Designing a nanobody against an ArsR family regulator

The chemical problem at this site is how to grip a mostly helical surface where leucine and alanine lie among glutamate, glutamine and lysine. Covering nonpolar carbon is generally favorable, but a polar group stripped of its water needs a new hydrogen bond partner. The target is an ArsR family transcriptional regulator from Desulfosporosinus, and the binder is a nanobody (VHH). All structures and effects on binding described here are computed predictions, not laboratory measurements.

Target sequence: MEEQIISMKSDFFKALAHPTRVRILERLAKNNEEVCVCELIEDLGVEQSNLSQHLSILRKQQIITSTKVGLRVMYRIKYPEVLTILENVQKILAQQFREGEAMMRHLAER

Starting nanobody: QVQLQESGGGLVQAGDSLRLSCAASGRTDDLSMMGWFRQAPGKEREFVAGIYSFTDYKHYADFVKGRFTISRDNVKNTVYLQMNSLKPEDTAVYYCAAALRSSYDGRPEGYDYWGQGTQVTVSS

The predicted pose of the binder on its target:
Amino acid sequence: MEEQIISMKSDFFKALAHPTRVRILERLAKNNEEVCVCELIEDLGVEQSNLSQHLSILRKQQIITSTKVGLRVMYRIKYPEVLTILENVQKILAQQFREGEAMMRHLAER
Amino acid sequence: QVQLQESGGGLVQAGDSLRLSCAASGRTDDLSMMGWFRQAPGKEREFVAGIYSFTDYKHYADFVKGRFTISRDNVKNTVYLQMNSLKPEDTAVYYCAAALRSSYDGRPEGYDYWGQGTQVTVSS
């Protein structure tokens, strides 16, 4: 039971671990709204079959969900906690940059 | 500590626009979110809009969708709420709030700092 959950957590993080999938998620998270496939292709500049592969990986892990509106397929982030994960990652990166700047300043004062 | 000061409230007619401002001062570097709540007389304080500090992701309560826009000026440490197409039911005291944690569920208990509030009154 606990080993299965550990594996599920690992698979979840693997689904996030690609620059294109991060870009998809950031585009969906921007206003936390539905975005059509055509708009994702245009905004990200990604070839359609490549985008479809990445969307499938995210969808399999239930990170995003889709609905059909007329002839369009719309995607959105399924759980708002994903936005919080992305925010926390960026906060960590910002802290790392601040620590790096402080170290470079210290070395420059020598 | 963080101090929040709202401004821009007032009396307007239905259909008018207002822009609220919230200036943040003090130790603002670790804030993860700022946002707006409102409270009408006899009602509970309710979430209006929020903006994440590091990504600028925005989210809005359903009742204000399309009418209100939240934005931020990082140089001035100020968050804005542009309120368009105001209705009498938007009449409330509007509070600016800020949170140290990025975990968000729209509840006031998730926010660590609060402004004093600014009154918005919309007449019909």

Residues are numbered sequentially along each chain, not by an antibody scheme. Of the nanobody's three binding loops, CDR2 makes most of the starting contacts, with support from CDR1 and CDR3. Each trial makes one or more swaps in the parent sequence, meaning the best nanobody so far, and is judged against it.

1. Y52T replaces a CDR2 tyrosine that rests against target Leu83 and Glu87 and hydrogen bonds to Thr84. What this variant does to predicted binding, relative to the parent sequence, is reduce it. Thr52 keeps only the Glu87 contact, and the nanobody shifts: its Tyr57 gains contact with target Asn32 and Pro80, while its Phe54 loses backbone hydrogen bonds to target Glu87 and Gln90. Threonine is probably too short to fill the ring's place.

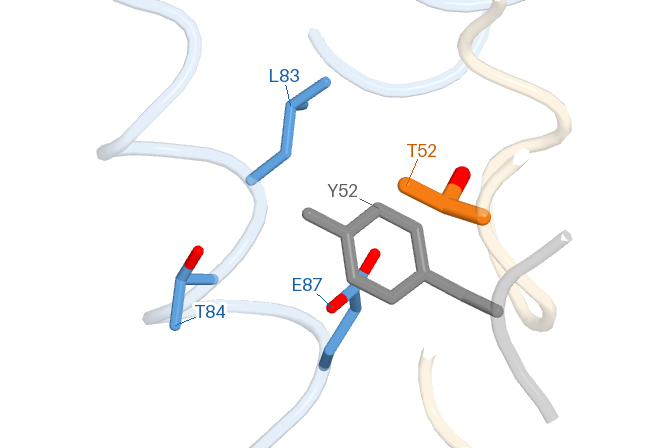
Y52T beside target Leu83, Thr84 and Glu87, with the old side chain gray, the new one orange and the target's residues blue. Throughout, dashed lines are the polar contacts of just the one model drawn; the text goes by what most predictions agree on, which may be fewer bonds.

2. Y52W puts a larger ring in place of the same tyrosine, next to target Leu83, Thr84 and Glu87. Honestly, the mutant looks like a step backward in the prediction. It has no reliable placement on the target, so its contacts cannot be read. The fused rings of tryptophan may be too bulky here.

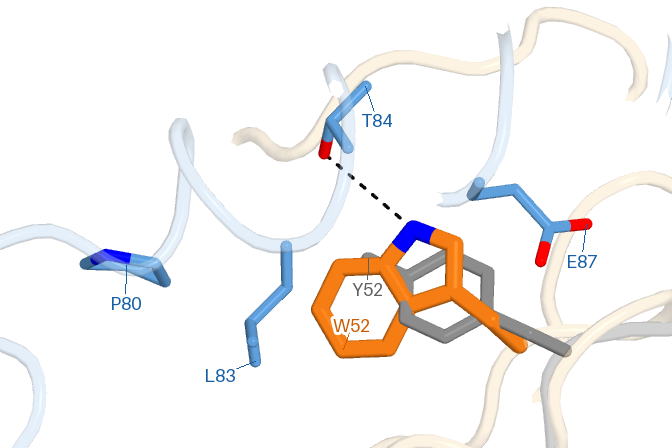
Y52W with target Pro80, Leu83, Thr84 and Glu87.

3. Y52H offers those same three target residues a smaller, more polar ring. The way I see it, Y52H is a large loss for predicted binding. The model again cannot place the nanobody with confidence. Histidine may cover target Leu83 poorly, and the results so far suggest that aromatic character alone is insufficient.

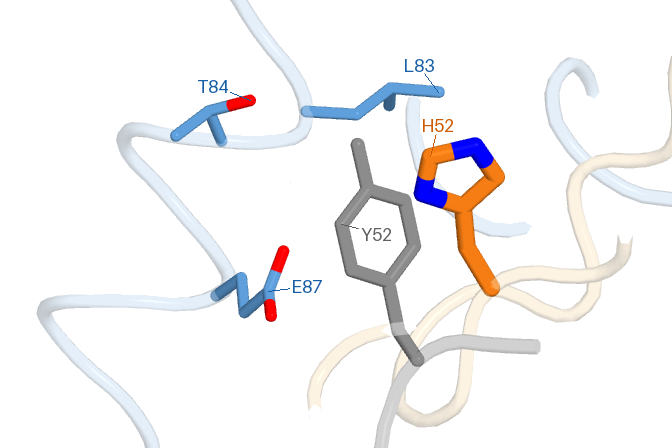
Y52H with target Leu83, Thr84 and Glu87.

4. S32R/L100I changes two partners of target Lys91: Ser32 in CDR1 hydrogen bonds to it, as does the backbone of Leu100 in CDR3. For this pair, computed binding worsens sharply. No dependable arrangement emerges. A long, positive arginine near a lysine could be unfavorable, and isoleucine's branching could disturb the loop, but the two effects cannot be separated.

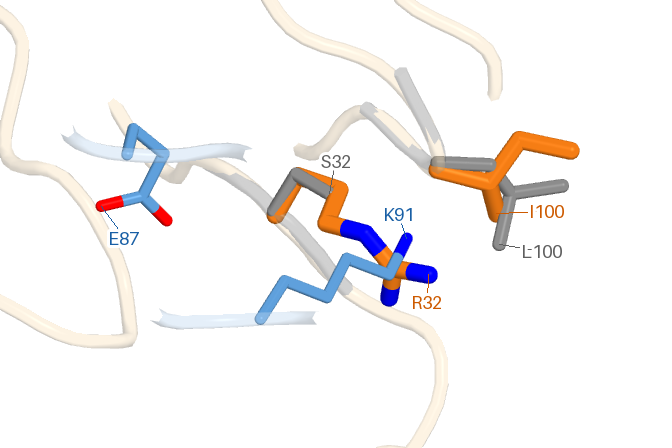
S32R/L100I superimposed on the parent's pose, with target Glu87 and Lys91.

5. T55I removes a CDR2 hydroxyl. Thr55 hydrogen bonds to target Glu87 through both side chain and backbone, and lies against Glu87 and Gln90. What the variant does to predicted binding is improve it. Ile55 keeps the backbone bond and reaches target Leu83 and Leu86, while binder Tyr104 gains a hydrogen bond to target Glu81. Covering the leucines plausibly outweighs the lost hydrogen bonds, including those from the backbones of binder Phe54 to target Gln90 and binder Lys58 to target Lys30. T55I enters the parent sequence.

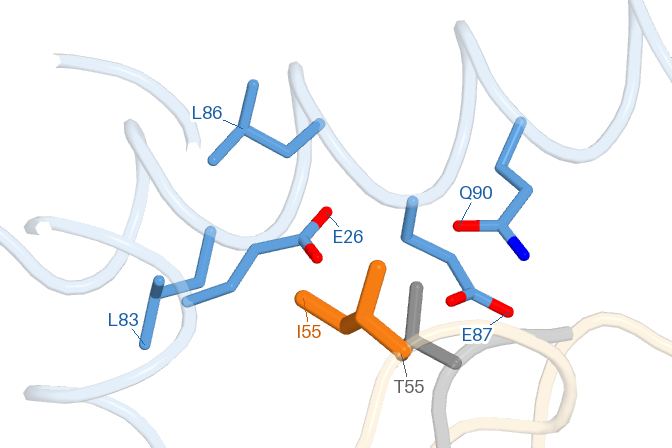
T55I with target Glu26, Leu83, Leu86, Glu87 and Gln90.

6. S53T/F54M/I55Y/Y104F alters three CDR2 residues whose backbones bond to target Glu87. Phe54 also covers target Gln90, Lys91 and Ala94, Ile55 covers the leucines, and Tyr104 in CDR3 meets target Pro80 and Glu81. Honestly, the modelled mutant looks like a long step backward. All three backbone bonds disappear. Thr53 has no stable contact, Met54 touches only target Glu87 and Gln90, and Tyr55 reaches toward target Glu26 and Ala29. Phe104 still lies against Glu81 but cannot bond to it as before. Disruption of the CDR2 grip is a likely cause, though no single swap can be blamed.

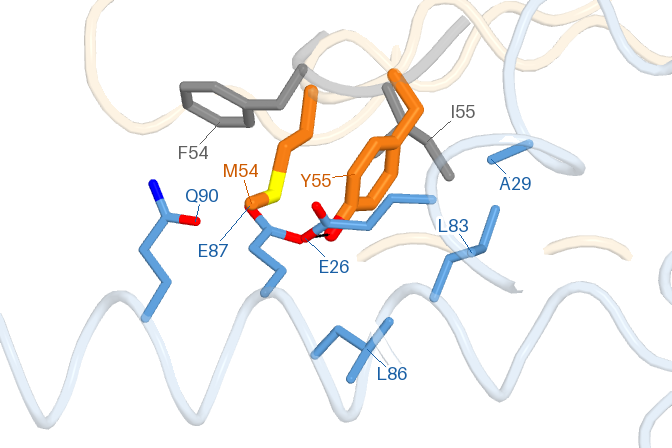
I55Y and F54M, with the old binder superimposed on the new pose, near target Glu26, Ala29, Leu83, Leu86, Glu87 and Gln90.

7. Y52W/I55Q changes two residues that both touch target Leu83 and Glu87. As I read it, the pair is a heavy loss for expected binding. The complex is too uncertain to interpret. Tryptophan already fares poorly alone, and glutamine may add to the cost by bringing a polar amide to the leucines.

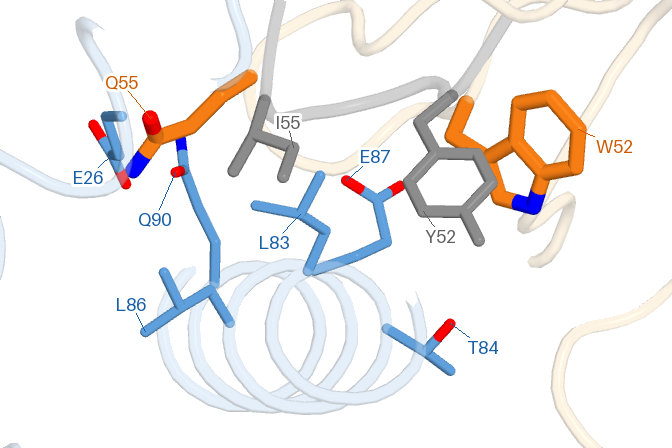
Y52W/I55Q overlaid on the parent's pose, with target Leu83, Thr84, Leu86 and Glu87.

8. F54Y/K58M adds a hydroxyl to the ring lying along target Glu87, Gln90, Lys91 and Ala94, and replaces a lysine that only grazes target Asn32. With these swaps, predicted binding improves. Tyr54 keeps the ring contacts and regains the backbone bond to target Gln90, which binder Ile55 now touches too, although binder Asp30 loses a salt bridge to target Arg98. Met58 merely brushes target Lys30 and Asn32. Better seating of CDR2 or less positive charge near Lys30 could explain the gain. Both swaps are carried forward.

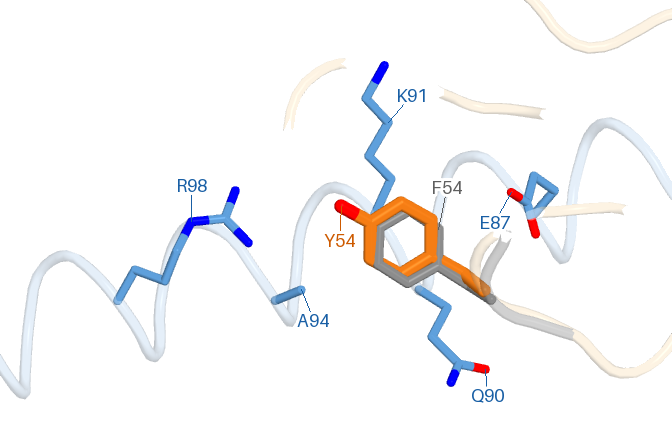
F54Y with target Glu87, Gln90, Lys91, Ala94 and Arg98.

9. Y54E/Y104W exchanges that ring on the helix for a carboxylate and enlarges the CDR3 residue touching target Pro80 and Glu81. What the variant does to computed binding is reduce it greatly. There is no trustworthy pose to inspect. Glutamate would give up the ring's broad surface and bring negative charge near target Glu87, though tryptophan may also contribute.

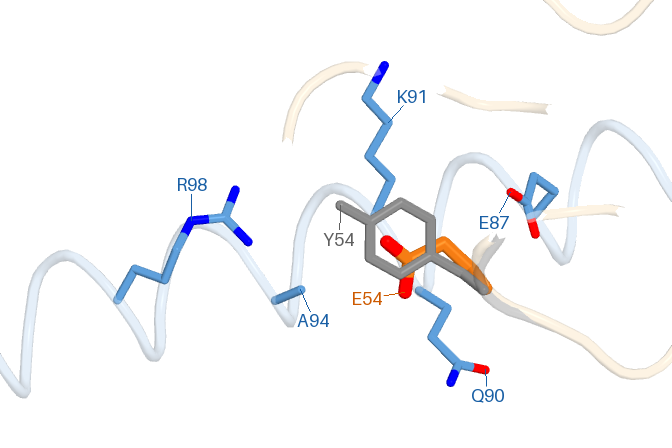
Y54E overlaid on the parent's pose, with target Glu87, Gln90, Lys91, Ala94 and Arg98.

10. S53T/Y54S/D56E/S102A changes Ser53 and Tyr54, whose backbones bond to target Glu87, along with Asp56, which rests on target Lys30, and Ser102, which skims target Thr84, Glu87 and Asn88. Honestly, this mutant looks like a setback for predicted binding. Thr53 loses its backbone bond, Ser54 bonds to Glu87 but leaves target Lys91 and Ala94, and Glu56 scarcely reaches Lys30. Ala102 gains contact with Glu87 and a backbone bond to Asn88. The new polar contacts probably fail to repay the lost ring and the other loosened contacts.

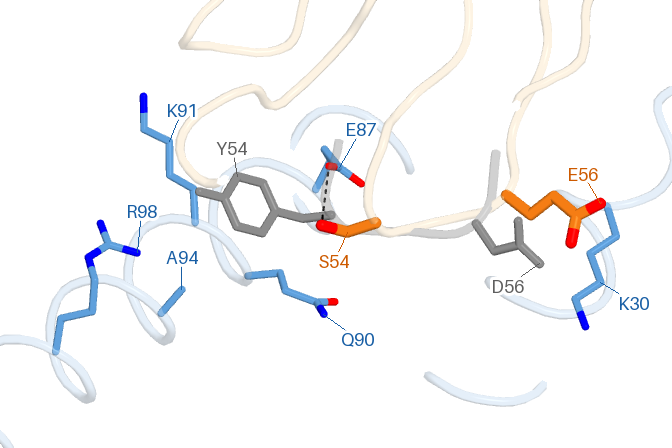
Y54S and D56E with target Lys30, Glu87, Gln90, Lys91 and Ala94.

11. S32M/Y104L replaces two hydrogen bonding residues with nonpolar ones. Ser32 bonds to target Lys91, while Tyr104 bonds to target Glu81 and leans on Pro80. The way I see it, this is a loss for modelled binding. Met32 lies against target Glu87, Asn88 and Lys91, and Leu104 retains only Pro80. Both hydrogen bonds vanish, and CDR2 loosens around target Gln90, either of which could account for the decline.

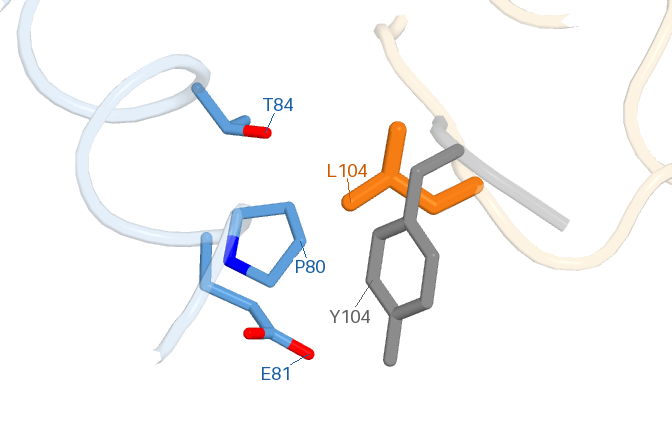
Y104L with target Pro80, Glu81 and Thr84.

12. L31I/I55T changes a CDR1 leucine in faint contact with target Lys91 and restores threonine where Ile55 covers target Leu83, Leu86, Glu87 and Gln90. Here the predicted consequence is that binding worsens greatly. The nanobody has no convincing placement. Losing cover over the leucines would fit trial 5, but the starting design docks with Thr55, so Ile31 or the intervening swaps may matter too.

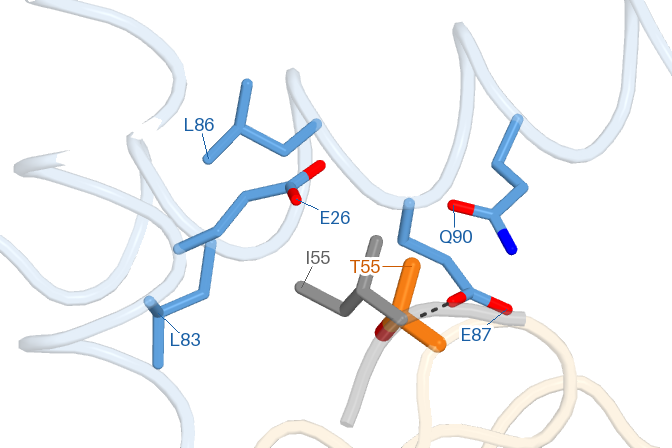
I55T with target Glu26, Leu83, Leu86, Glu87 and Gln90.

13. I55N/Y57W makes the residue over the target leucines polar and enlarges Tyr57, which sits against target Ala29 and Leu83. What this variant does to expected binding is cut it severely. Its position on the target is unresolved. Asparagine probably suits the leucine patch poorly, although crowding by tryptophan cannot be excluded.

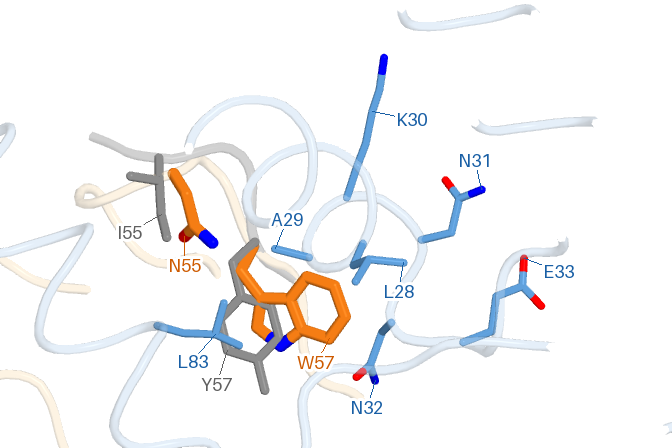
I55N/Y57W superimposed on the parent's pose, with target Ala29, Lys30, Asn32 and Leu83.

14. S32T/Y52H adds a methyl group to the serine that bonds to target Lys91 and replaces the tyrosine beside target Leu83, Thr84 and Glu87. Honestly, the mutant looks like a major step backward in the prediction. No contacts can be assigned with confidence. Histidine alone does similar harm in trial 3, so this says little about Thr32.

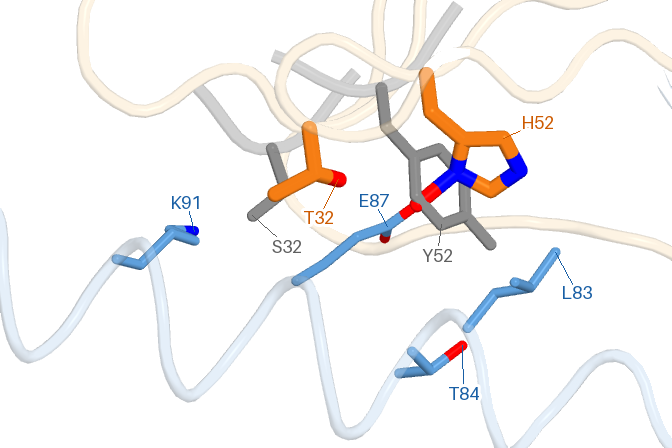
S32T/Y52H with target Leu83, Thr84, Glu87 and Lys91.

15. D29Q/Y52F neutralizes a CDR1 aspartate that forms a salt bridge with target Arg98 and removes the tyrosine hydroxyl that bonds to target Thr84. As I see it, the pair is a gain for predicted binding. Both polar interactions go, but Gln29 still touches Arg98, and Phe52 rests against target Leu83, Thr84 and Glu87. Binder Ile55 loses contact with Leu83. The contacts do not clearly explain the gain, and neither swap is tested alone, but the six-membered ring at position 52 appears more important than its hydroxyl. Both swaps join the parent sequence.

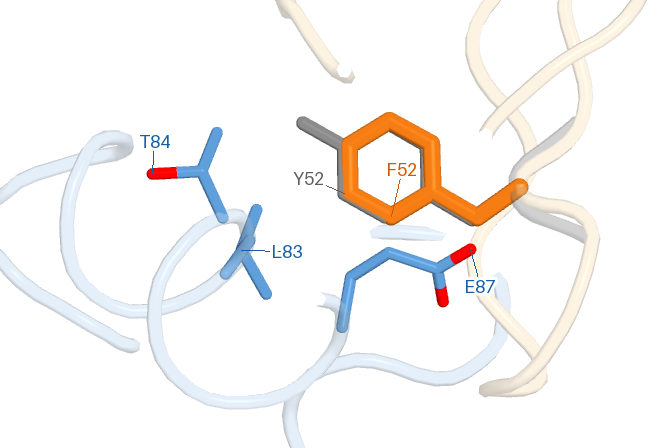
Y52F with target Leu83, Thr84 and Glu87.

16. S53W/Y57G/S102A/Y104P spans CDR2 and CDR3. In the current parent, Ser53 bonds through its backbone to target Glu87, Tyr57 touches target Asn32 and Leu83, Ser102 touches Glu87, and Tyr104 meets target Pro80 and Glu81. For this combination, computed binding improves. Trp53 keeps the backbone bond, Gly57 only grazes target Ala29, Ala102 takes over contact with target Thr84 from Phe52, and Pro104 retains Pro80 but not Glu81. Binder Ile55 returns to Leu83, and binder Met58 forms a backbone-to-backbone hydrogen bond with Ala29. Removing two bulky tyrosines may let the loops settle closer, though the credit cannot be divided. All four swaps are kept.

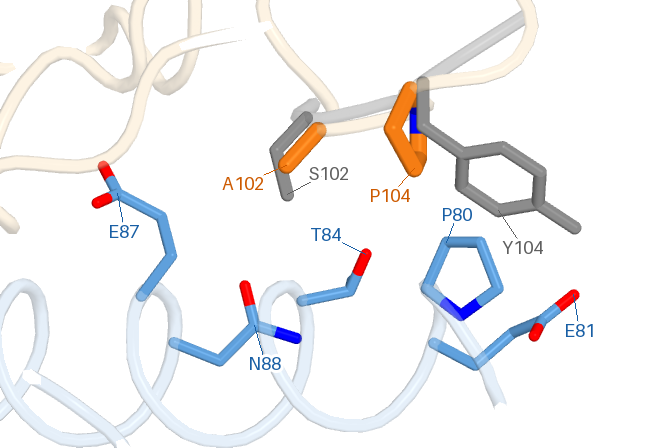
Y104P and S102A with target Pro80, Glu81, Thr84, Glu87 and Asn88.

The best design overall comes from trial 16 and carries D29Q/Y52F/S53W/F54Y/T55I/Y57G/K58M/S102A/Y104P. Its predicted binding is far better than that of the starting nanobody, and its interface is modelled with confidence.

Final sequence: QVQLQESGGGLVQAGDSLRLSCAASGRTQDLSMMGWFRQAPGKEREFVAGIFWYIDGMHYADFVKGRFTISRDNVKNTVYLQMNSLKPEDTAVYYCAAALRASPDGRPEGYDYWGQGTQVTVSS

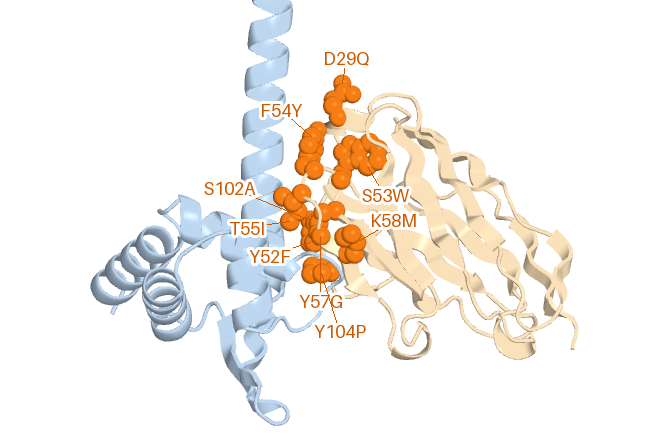
The whole final complex, with the target pale blue, the binder pale orange and the side chains that differ from the start as orange spheres.

The predictions favor a binder whose CDR2 backbone, at positions 53 to 55, hydrogen bonds to target Glu87 while its side chains cover the surrounding helix. Position 52 does best with phenylalanine or tyrosine against target Leu83. Position 54 suits a similar ring along target Gln90, Lys91 and Ala94. Position 55 favors isoleucine over target Leu83 and Leu86, the only gain traced to a single swap.

Around this core, the favored design holds target Lys91 with Ser32 and the backbones of Asp30 and Leu100, pairs Asp56 with target Lys30 in a salt bridge, and sets compact Ala102 and Pro104 against target Thr84 and Pro80. The salt bridges to target Arg98 and the binder's tyrosines at 57 and 104 appear dispensable in the combinations kept. The predictions argue against threonine, histidine or tryptophan at binder position 52. Less directly, since the evidence comes mostly from combined swaps, they also discourage polar or oversized residues at 55, loss of the ring at 54, and replacement of Ser32 with a long side chain.